# Antibody changes against a Paenibacillus WYL domain-containing protein

The target is a WYL domain-containing protein from Paenibacillus: MPSLQSNLSKYIGMAVVIIYQDRNDRITKRQILIQSVTPTHVRATCLESGGPRLFKLHNILAHEPVIRNAG

The starting antibody Fv, with VH and VL each numbered sequentially: VH: EVQLVESGGGVVQPGRSLRLSCAASGFTFSEYTMHWVRQAPGKGPEWVAVILVGGSKTHSADSVKGRFTISRDNSFNTLYLQMNSLGPEDTAVYYCARERDTYTSAGDPLALDFWGQGTLVTVSS VL: QSVLTQPPSVSGAPGQRVTISCTGSSSIIGDENIFHWYQQLPGRAPKLLIFDDSRRPSGVPDRFSGSKSGTSASLAITGLQTEDEAYYYCQSSDDDGERAVFGGGTKVTVL

All structures and binding effects here are a model's plausible guesses, not measurements.

1. Is VH Y103P with VL E98D an upgrade? No, it is a predicted sidegrade, so the starting design remains the running best. VH Tyr103 in CDR-H3 rests against target Arg26, while proline finds no lasting contact. VL Glu98 in CDR-L3 pairs with target Arg23 and Lys56, but the shorter aspartate reaches only Lys56. The lost contacts appear dispensable here.

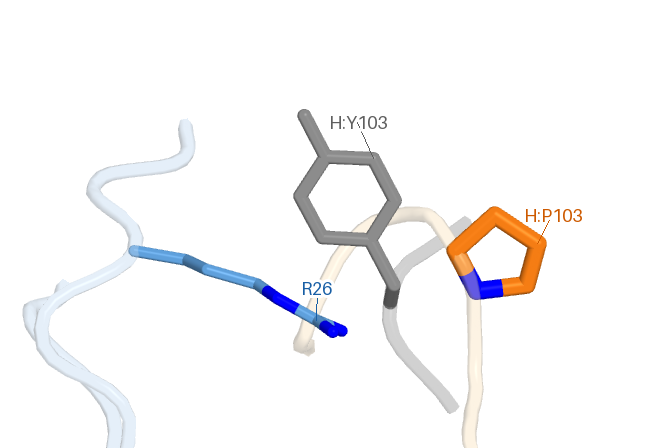
VH Y103P beside target Arg26, with the old side chain gray, the new one orange and the target blue. In every panel, a dashed line is a polar contact in that particular model; the text counts only contacts that most of the models share.

2. What does VH S105R do to binding? It strengthens predicted binding and becomes the running best. Both serine and arginine only graze target Arg30, so the benefit is probably indirect, through the shape of CDR-H3. The VH Thr102 backbone gains hydrogen bonds to target Arg30 and Arg53, and VH Tyr103 settles against target Thr28.

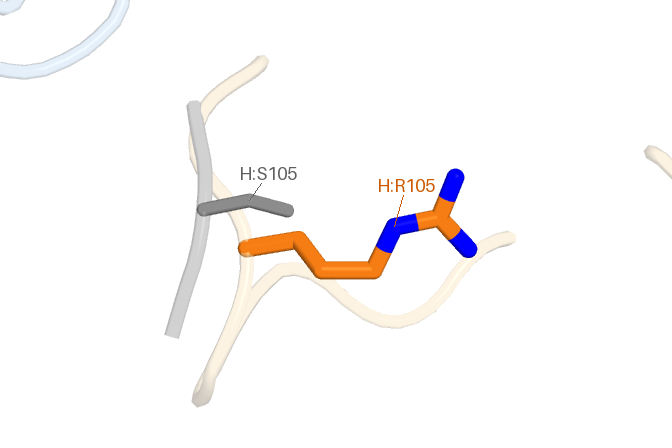
VH S105R, with no target residue near enough to draw.

3. Does VH L52E/V53A make a better or a worse binder? A far worse one, by prediction. In CDR-H2, VH Glu52 keeps leucine's packing on target Arg23 and adds a salt bridge, while VH Ala53 holds target Asn24 but loses valine's contact with Arg26. VH Lys57 also releases the target's Arg23 backbone, and VH Asp108 leaves target Arg53 and Leu54. The new bridge apparently cannot offset these losses.

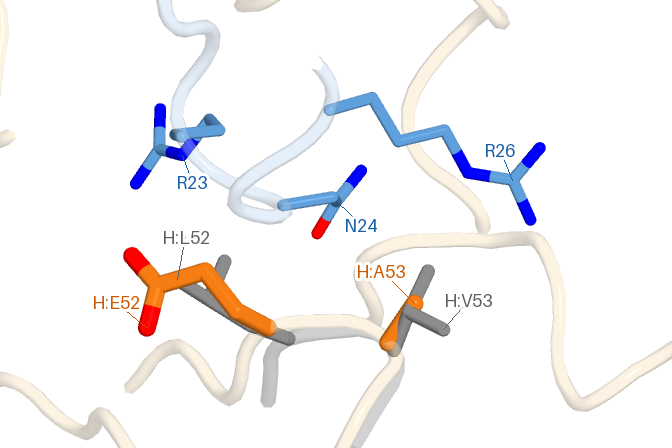
VH L52E/V53A with target Arg23, Asn24 and Arg26.

4. Is VH L52E/D101A with VL I34G/D95H worth synthesizing for tighter binding? No, it is expected to bind far worse. The model cannot place this mutant reliably, so its contacts are unknown. The changes replace VH Leu52 on target Arg23, remove two peripheral aspartates, and strip away the VL Ile34 side chain covering target Pro52, Arg53 and Leu54. Lost hydrophobic packing is a plausible cause.

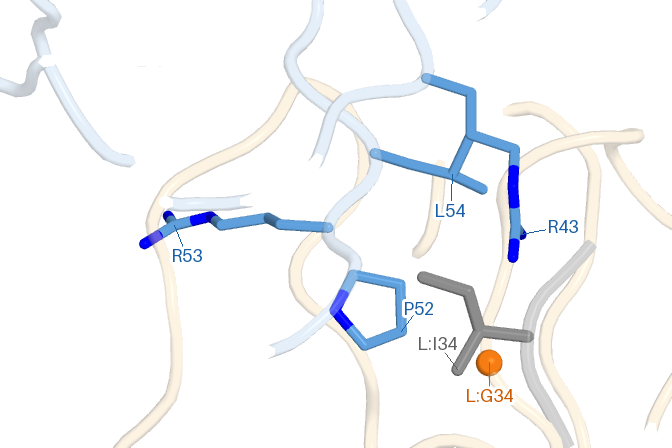
VL I34G, laid onto the earlier pose, with target Arg43, Pro52, Arg53 and Leu54.

5. Does VH G107D/D108A with VL E32L/D53E weaken or strengthen the grip? It strengthens the modelled grip and becomes the running best. The pose shifts. Where glycine made only glancing contact, VH Asp107 hydrogen-bonds to target Tyr20, Asn59 and the Arg23 and Leu54 backbones. VH Ala108 trades aspartate's hydrogen bond to target Leu54 for packing. In CDR-L1, VL Leu32 keeps glutamate's contacts with target Arg43 and Leu54 and adds Thr38, His41 and Val42, suggesting this strand surface suits a nonpolar group. In CDR-L2, VL Glu53 preserves the bridge to target Arg43, and VL Asp52 gains one to target Arg53. No single change can claim the credit.

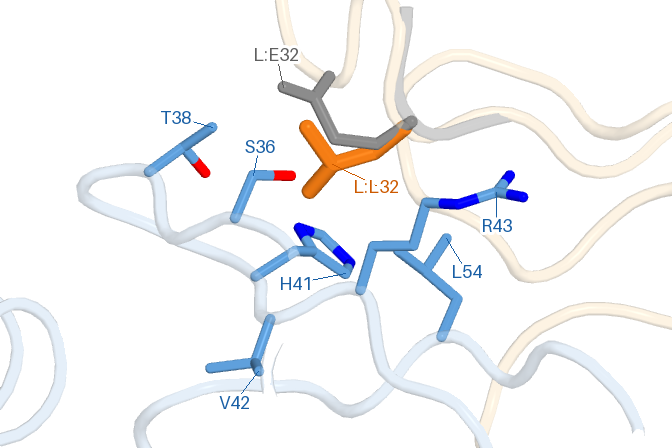
VL E32L with target Thr38, His41, Val42, Arg43 and Leu54.

6. Is VL D96N an upgrade? No, it is a predicted downgrade. The CDR-L3 aspartate only brushes target His41 and Lys56, whereas asparagine packs against Lys56, and the VL Gly97 backbone gains a bond to target Arg23. These contacts do not explain the decline, though losing negative charge near a lysine might.

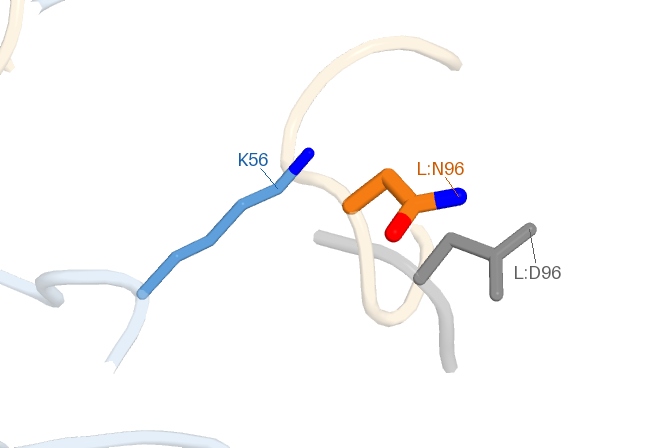
VL D96N beside target Lys56.

7. What does VH D107G with VL L32V do to binding? It weakens predicted binding. Glycine forfeits the hydrogen-bond network of VH Asp107, and the shorter VL Val32 no longer reaches target His41 or Val42. The pose moves and VL Asp52 loses target Arg53. New CDR-H3 contacts with target Thr28 and Arg30 seem too little compensation.

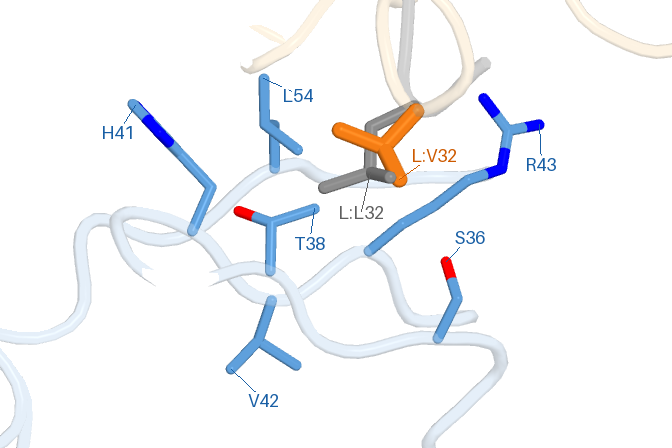
VL L32V with target Thr38, His41, Val42, Arg43 and Leu54.

8. Is the binder better or worse with VH L52M/E99G and VL I28L/D95N? Worse, the model predicts. VH Met52 lies against target Arg23 as leucine does, VL Leu28 loses only a faint contact, and VL Asn95 gains a backbone bond to target His41. The likeliest cost is VH Gly99 in CDR-H3, which gives up glutamate's salt bridge to target Arg23.

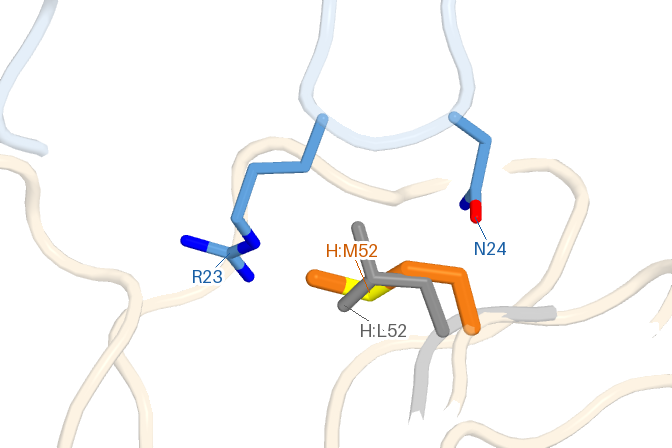
VH L52M with target Arg23 and Asn24.

9. Would VL D52N/D95E be worth making for tighter binding? No, its predicted binding is far worse. VL Asn52 still rests on target Pro52 but lacks aspartate's charge and its bridge to target Arg53. Since VL Glu95 gains a backbone bond to target His41, the broken bridge is the stronger suspect.

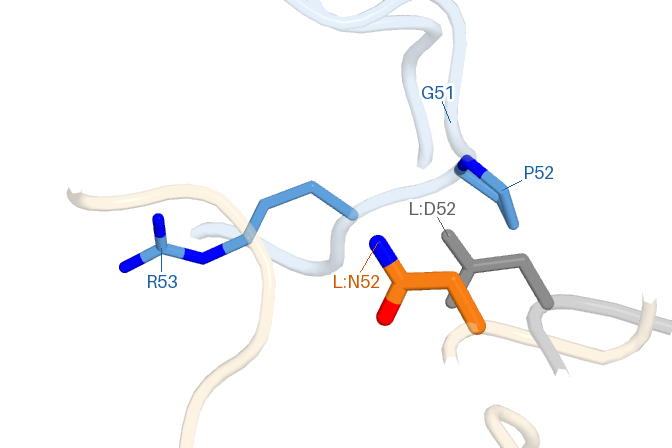
VL D52N with target Gly51, Pro52 and Arg53.

10. Does VL D31Y loosen or tighten the grip? It loosens the predicted grip. This CDR-L1 aspartate sits at the fringe of target Arg43. Tyrosine finds no stable partner, and neighboring VL Leu32 loses target His41. The ring may disturb the loop, or the missing charge may matter.

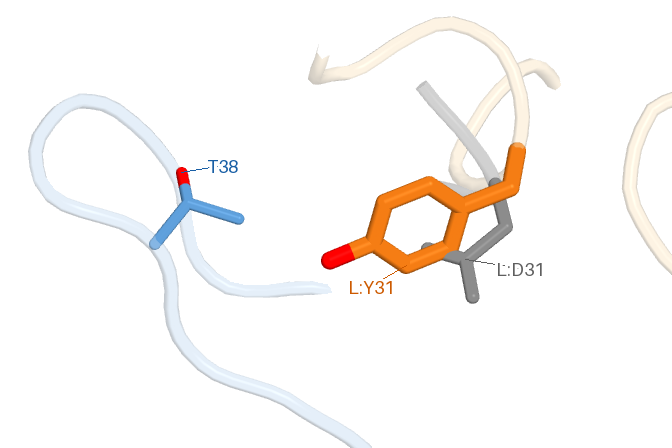
VL D31Y near target Thr38.

11. Is VL I34N an upgrade? No, it is a large predicted downgrade. Asparagine swaps isoleucine's packing on target Pro52 and Arg53 for a hydrogen bond to the Pro52 backbone. VL Leu32, Asn33 and Arg55 each lose a contact too, suggesting that nonpolar bulk here steadies the surrounding VL loops.

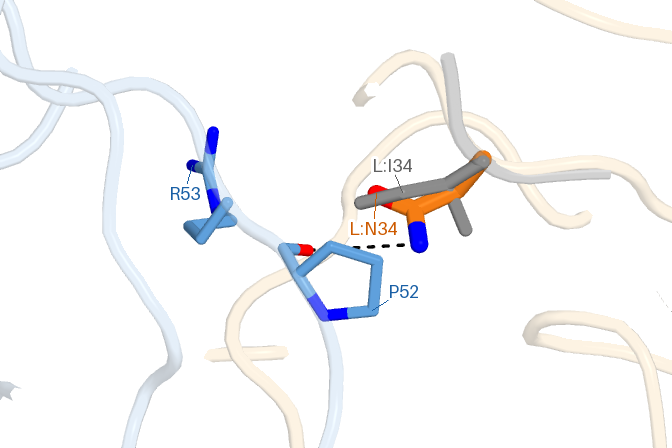
VL I34N with target Pro52 and Arg53, the old binder laid onto the new pose.

12. What does VH A106S/D107G with VL L32G/E53D do to binding? It greatly weakens computed binding. VH Ser106 bonds to target Ser49, abandoning alanine's seat on Arg53, Leu54 and Phe55. VH Gly107 makes only a backbone bond to target Arg53, VL Gly32 loses nearly all of leucine's packing, and VL Asp53 exchanges the bridge to target Arg43 for contact with Pro52. The pose shifts, probably because several anchors go at once.

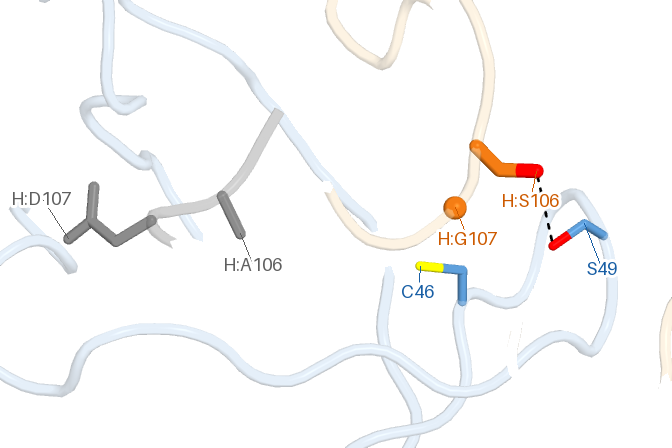
VH A106S/D107G with target Cys46 and Ser49, the old binder laid onto the new pose.

13. Does VH G54E/E99K/L110M with VL E53Q give a better or a worse binder? A far worse one in the model, which finds no trustworthy pose. The changes remove the acids paired with target Arg23 (VH Glu99) and Arg43 (VL Glu53), and alter residues beside target Asn24 and Arg53. VH Lys99 could repel its predecessor's partner, but the effects cannot be separated.

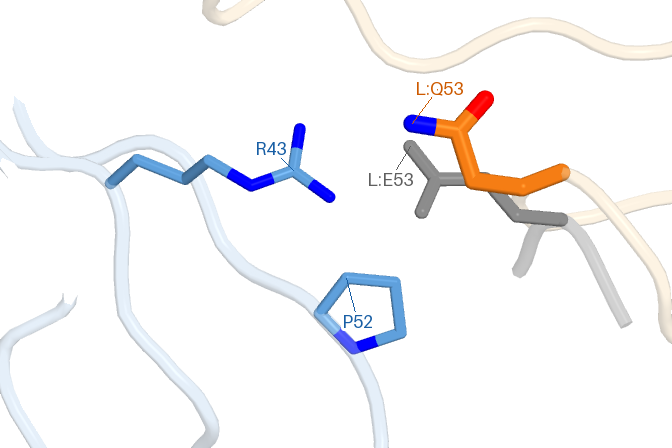
VL E53Q with target Arg43 and Pro52.

14. Is VH T104Y/R105G worth synthesizing for tighter binding? Yes, likely: predicted binding improves, and it becomes the running best. Both CDR-H3 positions keep their backbone bonds to target Arg30. VH Tyr104 adds another to target Arg53 and packs against Arg30 and Glu48, whose long side chains suit a flat ring. VH Asp101 gains a bridge to target Arg53. Glycine may let the loop adjust, and the arginine side chain appears unnecessary here.

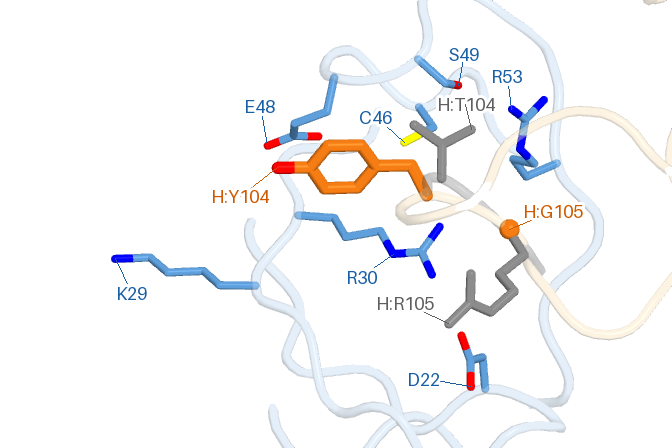
VH T104Y/R105G with target Arg30, Glu48 and Arg53.

15. Does VH T102Q with VL I29N/E53Y/D96N weaken or strengthen the grip? It sharply weakens the expected grip. VH Gln102 loses threonine's backbone bond to target Arg26, VL Asn29 gives up isoleucine's packing on target His41 and Leu54, and VL Tyr53 trades the bridge to target Arg43 for contact with Pro52. VL Asn96 gains a backbone bond to target Lys56 in the shifted pose, but the losses probably dominate.

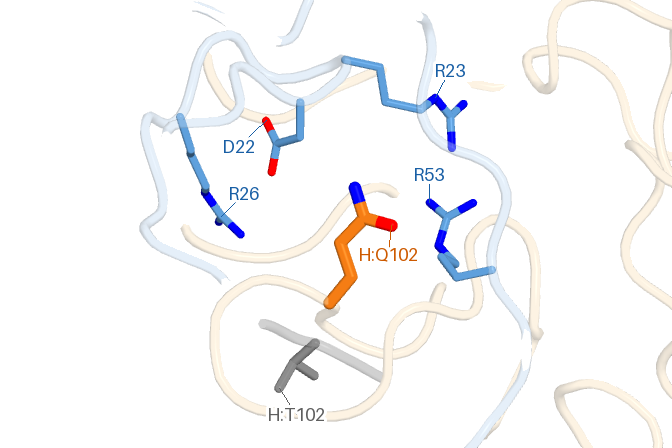
VH T102Q with target Asp22, Arg23, Arg26 and Arg53.

16. Is VH G54P/Y103S/L110V with VL R55Y an upgrade? No, the model predicts a downgrade. VH Pro54 makes no lasting contact, VH Ser103 loses tyrosine's packing on target Arg26 and Thr28, and VH Val110 loses leucine's on target Arg53. VL Tyr55 keeps arginine's bond to the target's Gly50 backbone and touches Gly51, but drops Ser49. Thinner CDR-H3 packing may be responsible.

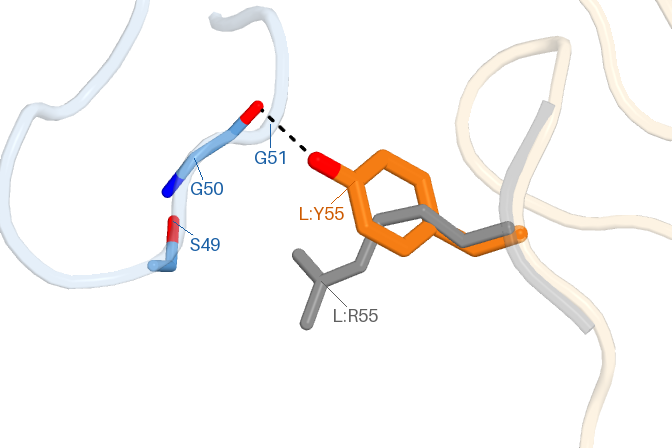
VL R55Y with target Ser49, Gly50 and Gly51.

The overall best is mutant 14, with a confidently modelled interface and far better predicted binding than the start. It carries VH T104Y/S105G/G107D/D108A and VL E32L/D53E: VH: EVQLVESGGGVVQPGRSLRLSCAASGFTFSEYTMHWVRQAPGKGPEWVAVILVGGSKTHSADSVKGRFTISRDNSFNTLYLQMNSLGPEDTAVYYCARERDTYYGADAPLALDFWGQGTLVTVSS VL: QSVLTQPPSVSGAPGQRVTISCTGSSSIIGDLNIFHWYQQLPGRAPKLLIFDESRRPSGVPDRFSGSKSGTSASLAITGLQTEDEAYYYCQSSDDDGERAVFGGGTKVTVL

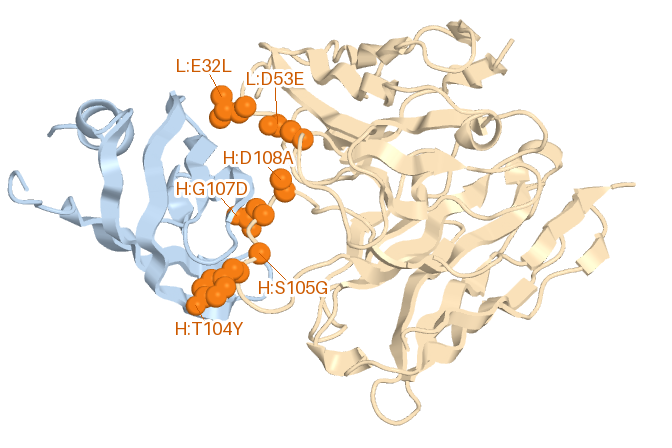
The final complex, with the target pale blue, the binder pale orange and side chains that differ from the start as orange spheres.

The predictions favor acids facing this target's arginines: VH Glu99 at Arg23, VL Glu53 at Arg43, and VL Asp52 and VH Asp101 at Arg53. They also favor nonpolar side chains at VL Ile29, Leu32 and Ile34 over the target's His41 to Arg43 and Pro52 to Leu54 strands. In CDR-H3, they favor an aromatic at VH Tyr104, a small nonpolar VH Ala106, and VH Asp107 bonding to target Tyr20 and Asn59. Most of these preferences are inferred from combined changes, while single changes support keeping VL Ile34, Asp31 and Asp96.

The predictions disfavor neutralizing the paired acids, shrinking VL Leu32 or making VL Ile34 polar. Nor is every added acid welcome: both mutants with VH Glu52, which replaces a leucine on target Arg23, are predicted to bind far worse.